Engineer: The target is the auto-transporter adhesin head GIN domain-containing protein from unclassified Chloroflexota.

Target sequence: MNTRTRILSGWLGLSLLLGMWGPAAAAAGAGKITCDGNGTLVFTGNFVEMSLSSKAGAVVHTKPSKGTLTFSSSSGFVKYTSGDTTLYIGNGSATAKNVKGIKLTLTGAAAHLEASGIGRLAVRGVGACALTNGKTVTWKESKDTTVDVTTP

Starting nanobody: QVQLQESGGGLVQAGGSLRLSCTASGRTSGIKVMGWFRQAPGKDREFVAAIVWEIDFTDNAGSVKGRFTISRDNAKNTVYLQMNSLKPEDTAVYYCAANVNFIPNKPEAYDYWGQGTQVTVSS

Folding the sequences together gives this model.
């Protein structure tokens, strides 16, 4: 397989068709994003790796199809479970590796997310996200701003 | 600062249904949770159901799980409690409450309370 030559010669041609998910879209892999702000962010998709933290806030997530989240703070998270959703309240942090099929909402002050994966992120409030390609996205208080997390 | 107005209480036969509404007014932008509590005569106030506003997390007391459903209408600043399969033991004054933290099921965490609405379930 001529991976190096085909990567250089094929990527420009495939960019017109990347709206379709198929074998050629498999060259699109996990993206990387870092977000900081006061407000709310919602991720839907798969995490390869994730860490998050916030102050005076909450995390809600659905039960993923694979993997678990590890809440690593020893200080007094209060946990509530209802159906397939879990709410964590407090100051703290969480990590995950190889989590699939999750919807995760982080809200609070000094909300921080570092993630690699494939999915969609919606943010609202006062903050910014940075992607590995140098693109930045400024949050808006009035409506959601949506960012795809994937390789360019 | 925040006023809560309940409506929809009344008399209903066992097995029947009722829907309570609670509308928040005033300085509502800091509200994180809205919920319902109830108090029967001679008993302590107990948690019924709550919704964490911005993130649609809901919680119900075990005694009403499967029968009561909490929901919201953001445009109206209103929370609803749909009560199905009502039993005489559900007879109580139902209070709407709101808080500025994320704690759903502890009455001491709630900052604002409505006046209450009577629900009476006859045998």
């Amino acid at each position: 397989m001529n991976t190096r030559t085909r990567i250089l010669s094929g990527w420009l041609g495939l960019s017109l068709l990347l709206g379709m998910w198929g074998p050629a879209a498999a060259a699109a892999g996990a993206g990387k994003i870092t977000c900081d702000g006061n407000g709310t962010l919602v991720f839907t998709g798969n995490f390869v790796e994730m860490s998050l933290s916030s102050k005076a806030g909450a995390v809600v997530h659905t039960k993923p199809s694979k993997g678990t989240l590890t809440f690593s703070s020893s200080s007094g998270f209060v946990k509530y479970t209802s159906g397939d959703t879990t709410l964590y309240i407090g100051n703290g942090s969480a990590t995950a590796k190889n989590v699939k099929g999750i919807k995760l909402t982080l809200t609070g002050a000094a909300a921080h997310l570092e993630a690699s994966g494939i999915g969609r992120l919606a943010v609202r409030g006062v903050g910014a996200c940075a992607l590995t390609n140098g693109k930045t996205v400024t949050w808006k208080e009035s409506k959601d701003t949506t960012v795809d997390v994937t390789t360019p | 600062q925040v006023q809560l107005q309940e409506s929809g209480g009344g008399l209903v036969q066992a097995g029947g249904s009722l829907r309570l509404s609670c509308t928040a007014s005033g300085r509502t932008s800091g509200i994180k949770v809205m919920g319902w509590f109830r108090q029967a005569p001679g008993k302590d106030r107990e948690f019924v159901a709550a919704i964490v506003w911005e993130i649609d997390f809901t919680d119900n007391a075990g005694s009403v799980k499967g029968r009561f459903t909490i929901s919201r209408d953001n445009a109206k600043n209103t929370v609803y409690l749909q009560m199905n399969s009502l039993k005489p033991e559900d007879t109580a004054v139902y209070y709407c409450a709101a808080n500025v933290n994320f704690i759903p099921n502890k009455p001491e965490a709630y900052d604002y309370w409505g006046q209450g609405t009577q629900v009476t379930v006859s045998s």

Analyst: All structures and binding effects here come from computed models of the complex, not from measurements.

Engineer: What does V52N/I55E/F102Y do to the starting nanobody?

Analyst: It is predicted to bind far worse. Originally, Val52 in CDR2 grazes target Leu87, Ile55 rests on target Val60 and Thr105, and Phe102 in CDR3 covers target Gly57, Ala58, Ile89 and Thr107. The variant cannot be placed reliably. A charge beside nonpolar Val60 may be costly, but no mutation is isolated.

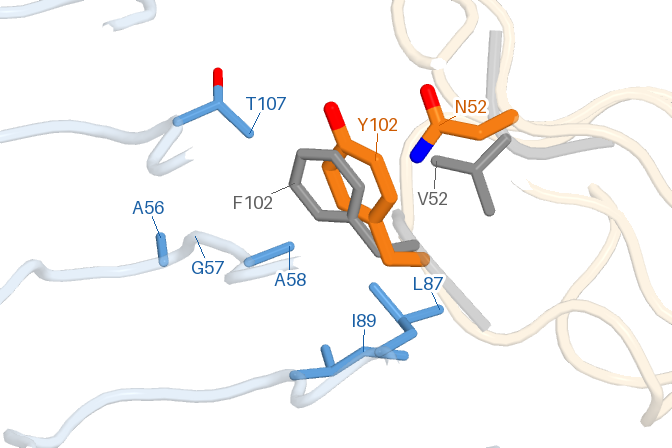
F102Y and V52N are overlaid on the earlier pose near target Ala58, Leu87 and Ile89, with old side chains gray, new ones orange and target residues blue. The close-ups each come from a single predicted structure, whose polar contacts are dashed; the description keeps to bonds found in a majority of the models.

Engineer: What about F102W/P104G, both in CDR3?

Analyst: The modelled interface deteriorates sharply, leaving no dependable pose. Binder Pro104 had lain against target Tyr80. Glycine removes that ring and may loosen the loop, while tryptophan may be too bulky for the Phe102 site.

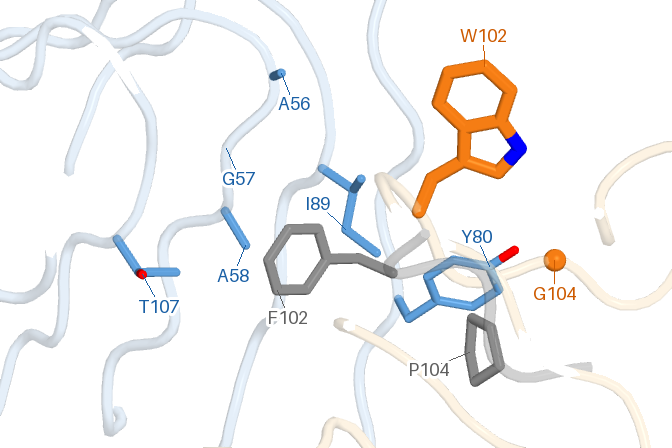
F102W and P104G are shown with target Gly57, Ala58, Tyr80 and Ile89.

Engineer: And E54P/I55M/F57L in CDR2?

Analyst: That is computed to be strongly unfavorable, and its placement is uncertain. Binder Glu54 only skims target Thr40, but Phe57 spreads across target Val60, Tyr80, Thr81, Ser82, Thr85, Thr86 and Leu87. Leucine may not replace that broad aromatic face, though proline or methionine could also be responsible.

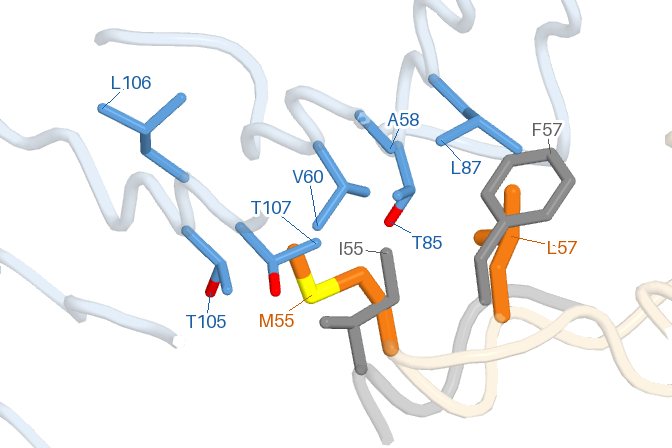
F57L and I55M appear beside target Val60, Thr85, Leu87 and Thr105.

Engineer: How does T58L fare alone?

Analyst: It is predicted to be harmless but no gain, so the starting design remains the current lead. Threonine and leucine both hydrogen-bond to target Ser82 through the backbone, which probably explains why the swap matters little.

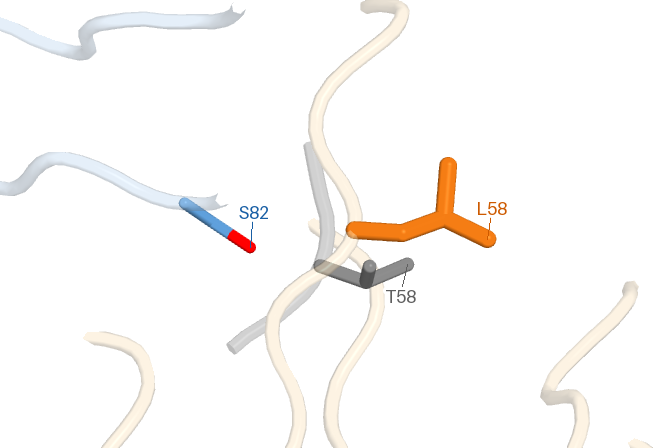
T58L is shown next to target Ser82.

Engineer: What comes of T58A/D59G/I103L?

Analyst: Predicted binding is much worse, with no trustworthy arrangement of the complex. Binder Asp59 had only brushed target Tyr80 and Ser82, and Ile103 target Tyr80 and Ile89. Such faint contacts don't explain the loss, although alanine and glycine together might make CDR2 too flexible.

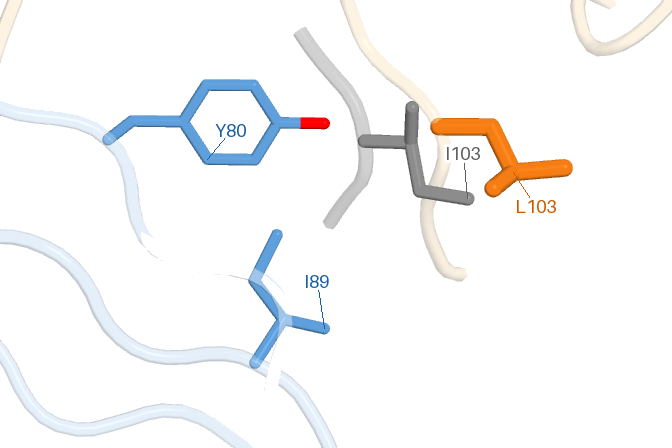
I103L is superimposed on the earlier pose beside target Tyr80 and Ile89.

Engineer: Next is V52W/I55V.

Analyst: This pair is predicted to be very harmful, and the binder has no convincing placement. Tryptophan may crowd target Leu87, or the shorter valine may fit target Val60 and Thr105 less well. Keeping both positions hydrophobic is apparently not enough.

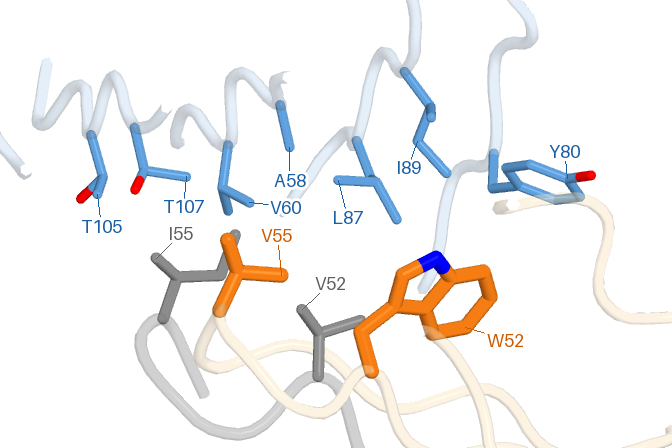
I55V and V52W are drawn with target Val60, Leu87 and Thr105.

Engineer: What happens with F57E/F102Y?

Analyst: The modelled interface deteriorates badly, and no pose is reliable. Glutamate replaces a ring with a charge beside target Val60 and Leu87, a plausible cause. This step cannot separate that from the effect of binder Tyr102.

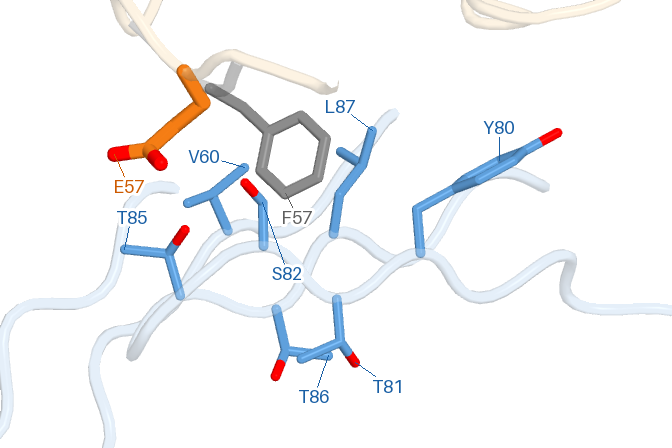
F57E is overlaid on the earlier pose among target Val60, Tyr80, Ser82 and Leu87.

Engineer: And I55N/T58V/N105D?

Analyst: It is predicted to bind better and becomes the current lead. Binder Asn55 still meets target Val60 and Thr105, and Val58 keeps the backbone bond to target Ser82. In CDR3, Asp105 lies against target Tyr80 as asparagine did, but adds a hydrogen bond. A carboxylate is a good acceptor, so that may be the gain, though all three changed together.

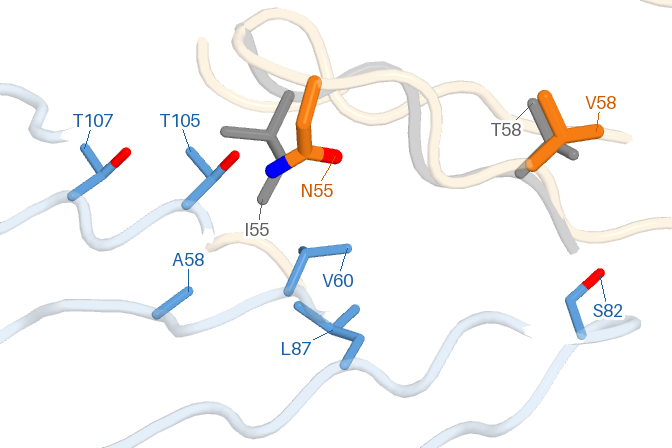
I55N and T58V are shown with target Val60, Ser82 and Thr105.

Engineer: From that lead, what does F57N/N101L/P104L do?

Analyst: It is computed to be highly unfavorable, with no credible pose. Binder Asn101 had scarcely reached target Ile89. Losing the rings of Phe57 and Pro104, which both meet target Tyr80, seems the likelier cause.

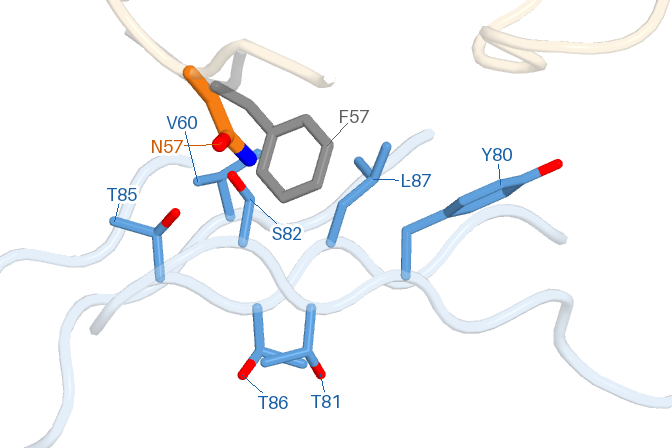
F57N is laid over the earlier pose near target Val60, Tyr80 and Leu87.

Engineer: How about E54Q/F57Y?

Analyst: The variant is predicted to bind far worse and cannot be positioned with confidence. Binder Glu54 had only glancing contact with target Thr40, Thr105 and Thr107. Tyrosine keeps the ring at 57, but its hydroxyl may not fit that closely surrounded site. Removing the charge at 54 could also matter.

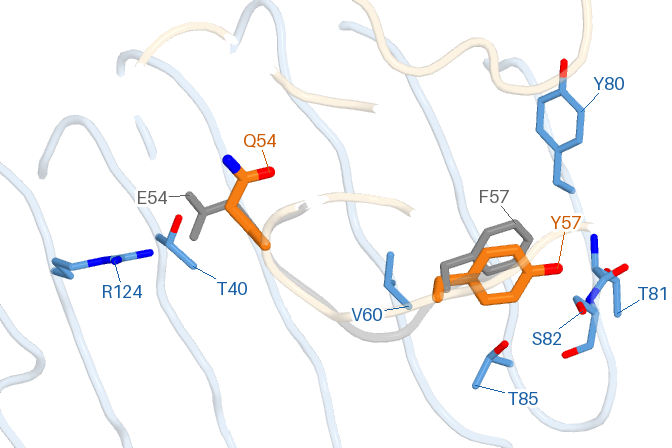
F57Y and E54Q are superimposed on the earlier pose with target Thr40, Val60, Tyr80 and Ser82.

Engineer: What is the result of K32H/V58Y/D105L?

Analyst: It is predicted to be very harmful, leaving the pose unresolved. Leucine's side chain cannot reproduce the hydrogen bond from binder Asp105 to target Tyr80, and tyrosine adds considerable bulk at 58. Either might matter more than Lys32 in CDR1, which merely grazed target Thr107.

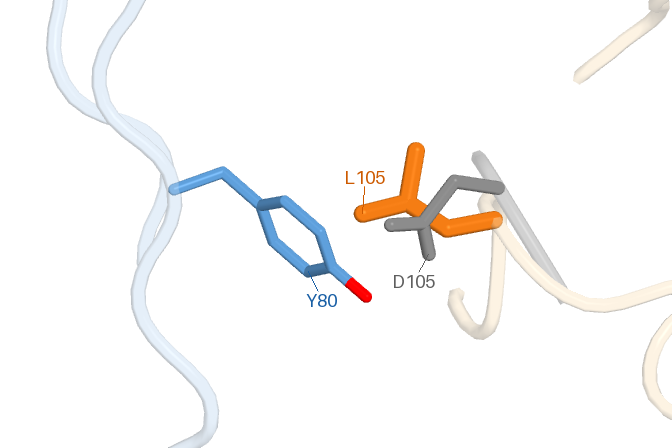
D105L is overlaid on the earlier pose beside target Tyr80.

Engineer: And T28I/D59Y/F102Y?

Analyst: The modelled interface improves, making this the current lead. Binder Tyr59 settles against target Tyr80, which aspartate hardly reached. Tyr102 covers the same patch as phenylalanine, and position 28 in CDR1 has no lasting contact before or after. The new aromatic packing is the likeliest benefit. Tyr102 is evidently tolerated here, so it need not have caused the earlier losses.

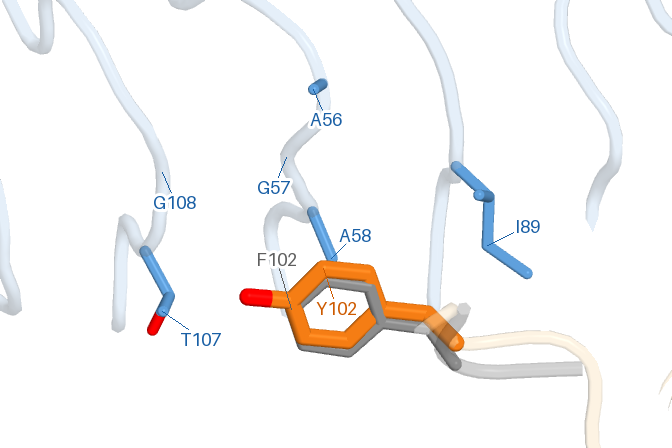
F102Y is shown against target Gly57, Ala58, Ile89 and Thr107.

Engineer: Where does Y59F/Y102W/E108F take it?

Analyst: To much worse predicted binding. Binder Phe59 extends from target Tyr80 to Thr81, Ser82 and Leu87, but Trp102 loses target Gly57. Binder Asn55 also leaves target Val60 and Thr105, and Phe57 leaves target Leu87. Position 108 has no steady contact either way. Tryptophan's bulk or the repositioned ring at 59 may disturb the central packing.

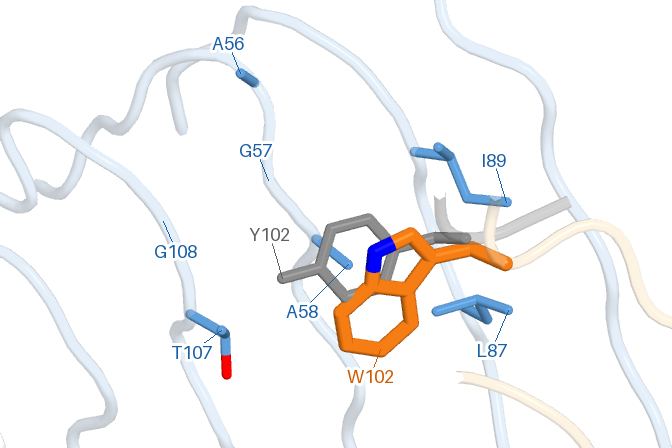
Y102W appears with target Gly57, Ala58, Ile89 and Thr107.

Engineer: What about Y59L/I103P/P104I?

Analyst: That step is computed to be strongly unfavorable. Binder Leu59 and Ile104 still meet target Tyr80, with Ile104 adding a backbone hydrogen bond, while Pro103 just brushes it. However, the pose shifts, separating Asn55 from target Thr105 and Tyr102 from target Gly57. Moving the proline may reshape CDR3 at a cost the new bond cannot repay.

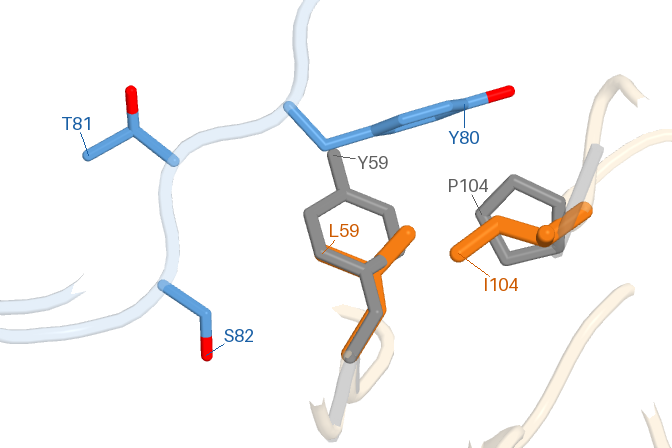
Y59L and P104I are shown near target Tyr80, Thr81 and Ser82, with the old binder laid onto the new pose.

Engineer: How does E54D/Y102F compare?

Analyst: It is predicted to be helpful, and both mutations carry forward. Binder Asp54 skims target Thr40 and Thr107 as glutamate did, and Phe102 keeps tyrosine's contacts, so the contacts don't explain the gain. Dropping the hydroxyl might suit that largely nonpolar patch, or the shorter acid might help.

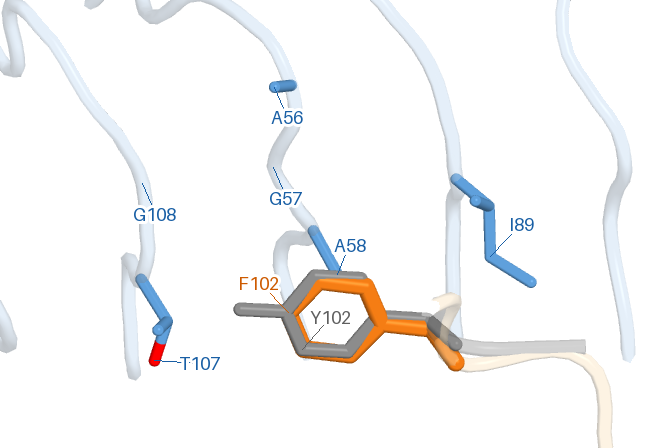
Y102F is drawn beside target Gly57, Ala58, Ile89 and Thr107.

Engineer: And V52H by itself?

Analyst: It is predicted to bind better and becomes the current lead. Histidine rests against target Leu87, which valine only grazed. Binder Asp56 gains a salt bridge with target Lys103, while Phe57 gives up target Thr81 and Thr86. This mutation earns the credit alone: its compact ring may fill space without tryptophan's bulk and let CDR2 settle differently.

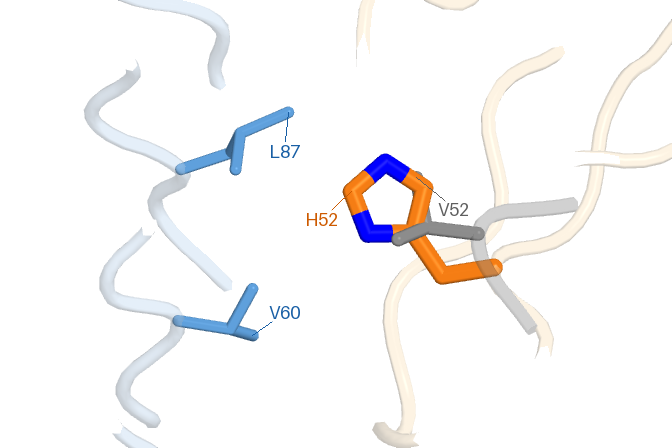
V52H is shown with target Val60 and Leu87.

Engineer: Which design is best overall?

Analyst: The one carrying T28I/V52H/E54D/I55N/T58V/D59Y/N105D. It is predicted to bind far better than the start, with a confidently modelled interface.

Final sequence: QVQLQESGGGLVQAGGSLRLSCTASGRISGIKVMGWFRQAPGKDREFVAAIHWDNDFVYNAGSVKGRFTISRDNAKNTVYLQMNSLKPEDTAVYYCAANVNFIPDKPEAYDYWGQGTQVTVSS

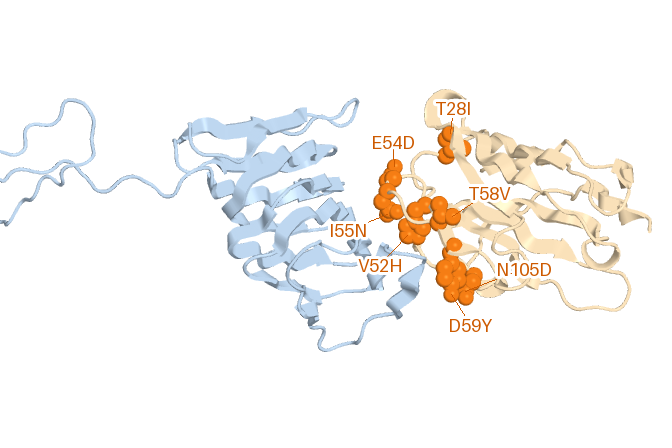
The whole final complex has the target in pale blue and the binder in pale orange, with side chains that differ from the start as orange spheres.

Engineer: What does this target want from a binder?

Analyst: The predictions favor CDR2 and CDR3 fitting closely across its strands. They favor phenylalanine at binder position 57, over target Val60, Tyr80, Ser82 and Leu87, and at 102, over target Gly57, Ala58, Ile89 and Thr107, where tyrosine is also tolerated. Around target Tyr80, they favor the binder's aromatic Tyr59, rigid Pro104 and hydrogen-bonding Asp105.

Elsewhere in the binder, the models favor a compact histidine at 52, a neutral asparagine at 55 and an acid at 56 facing target Lys103. Position 58 bonds through its backbone and accepts threonine, leucine or valine.

They argue against replacing Phe57 or Pro104, putting tryptophan at 52 or 102, and gaining contacts at the expense of the packing around 55. Those warnings come from combined mutations, so each is less certain individually than the predicted benefit of His52.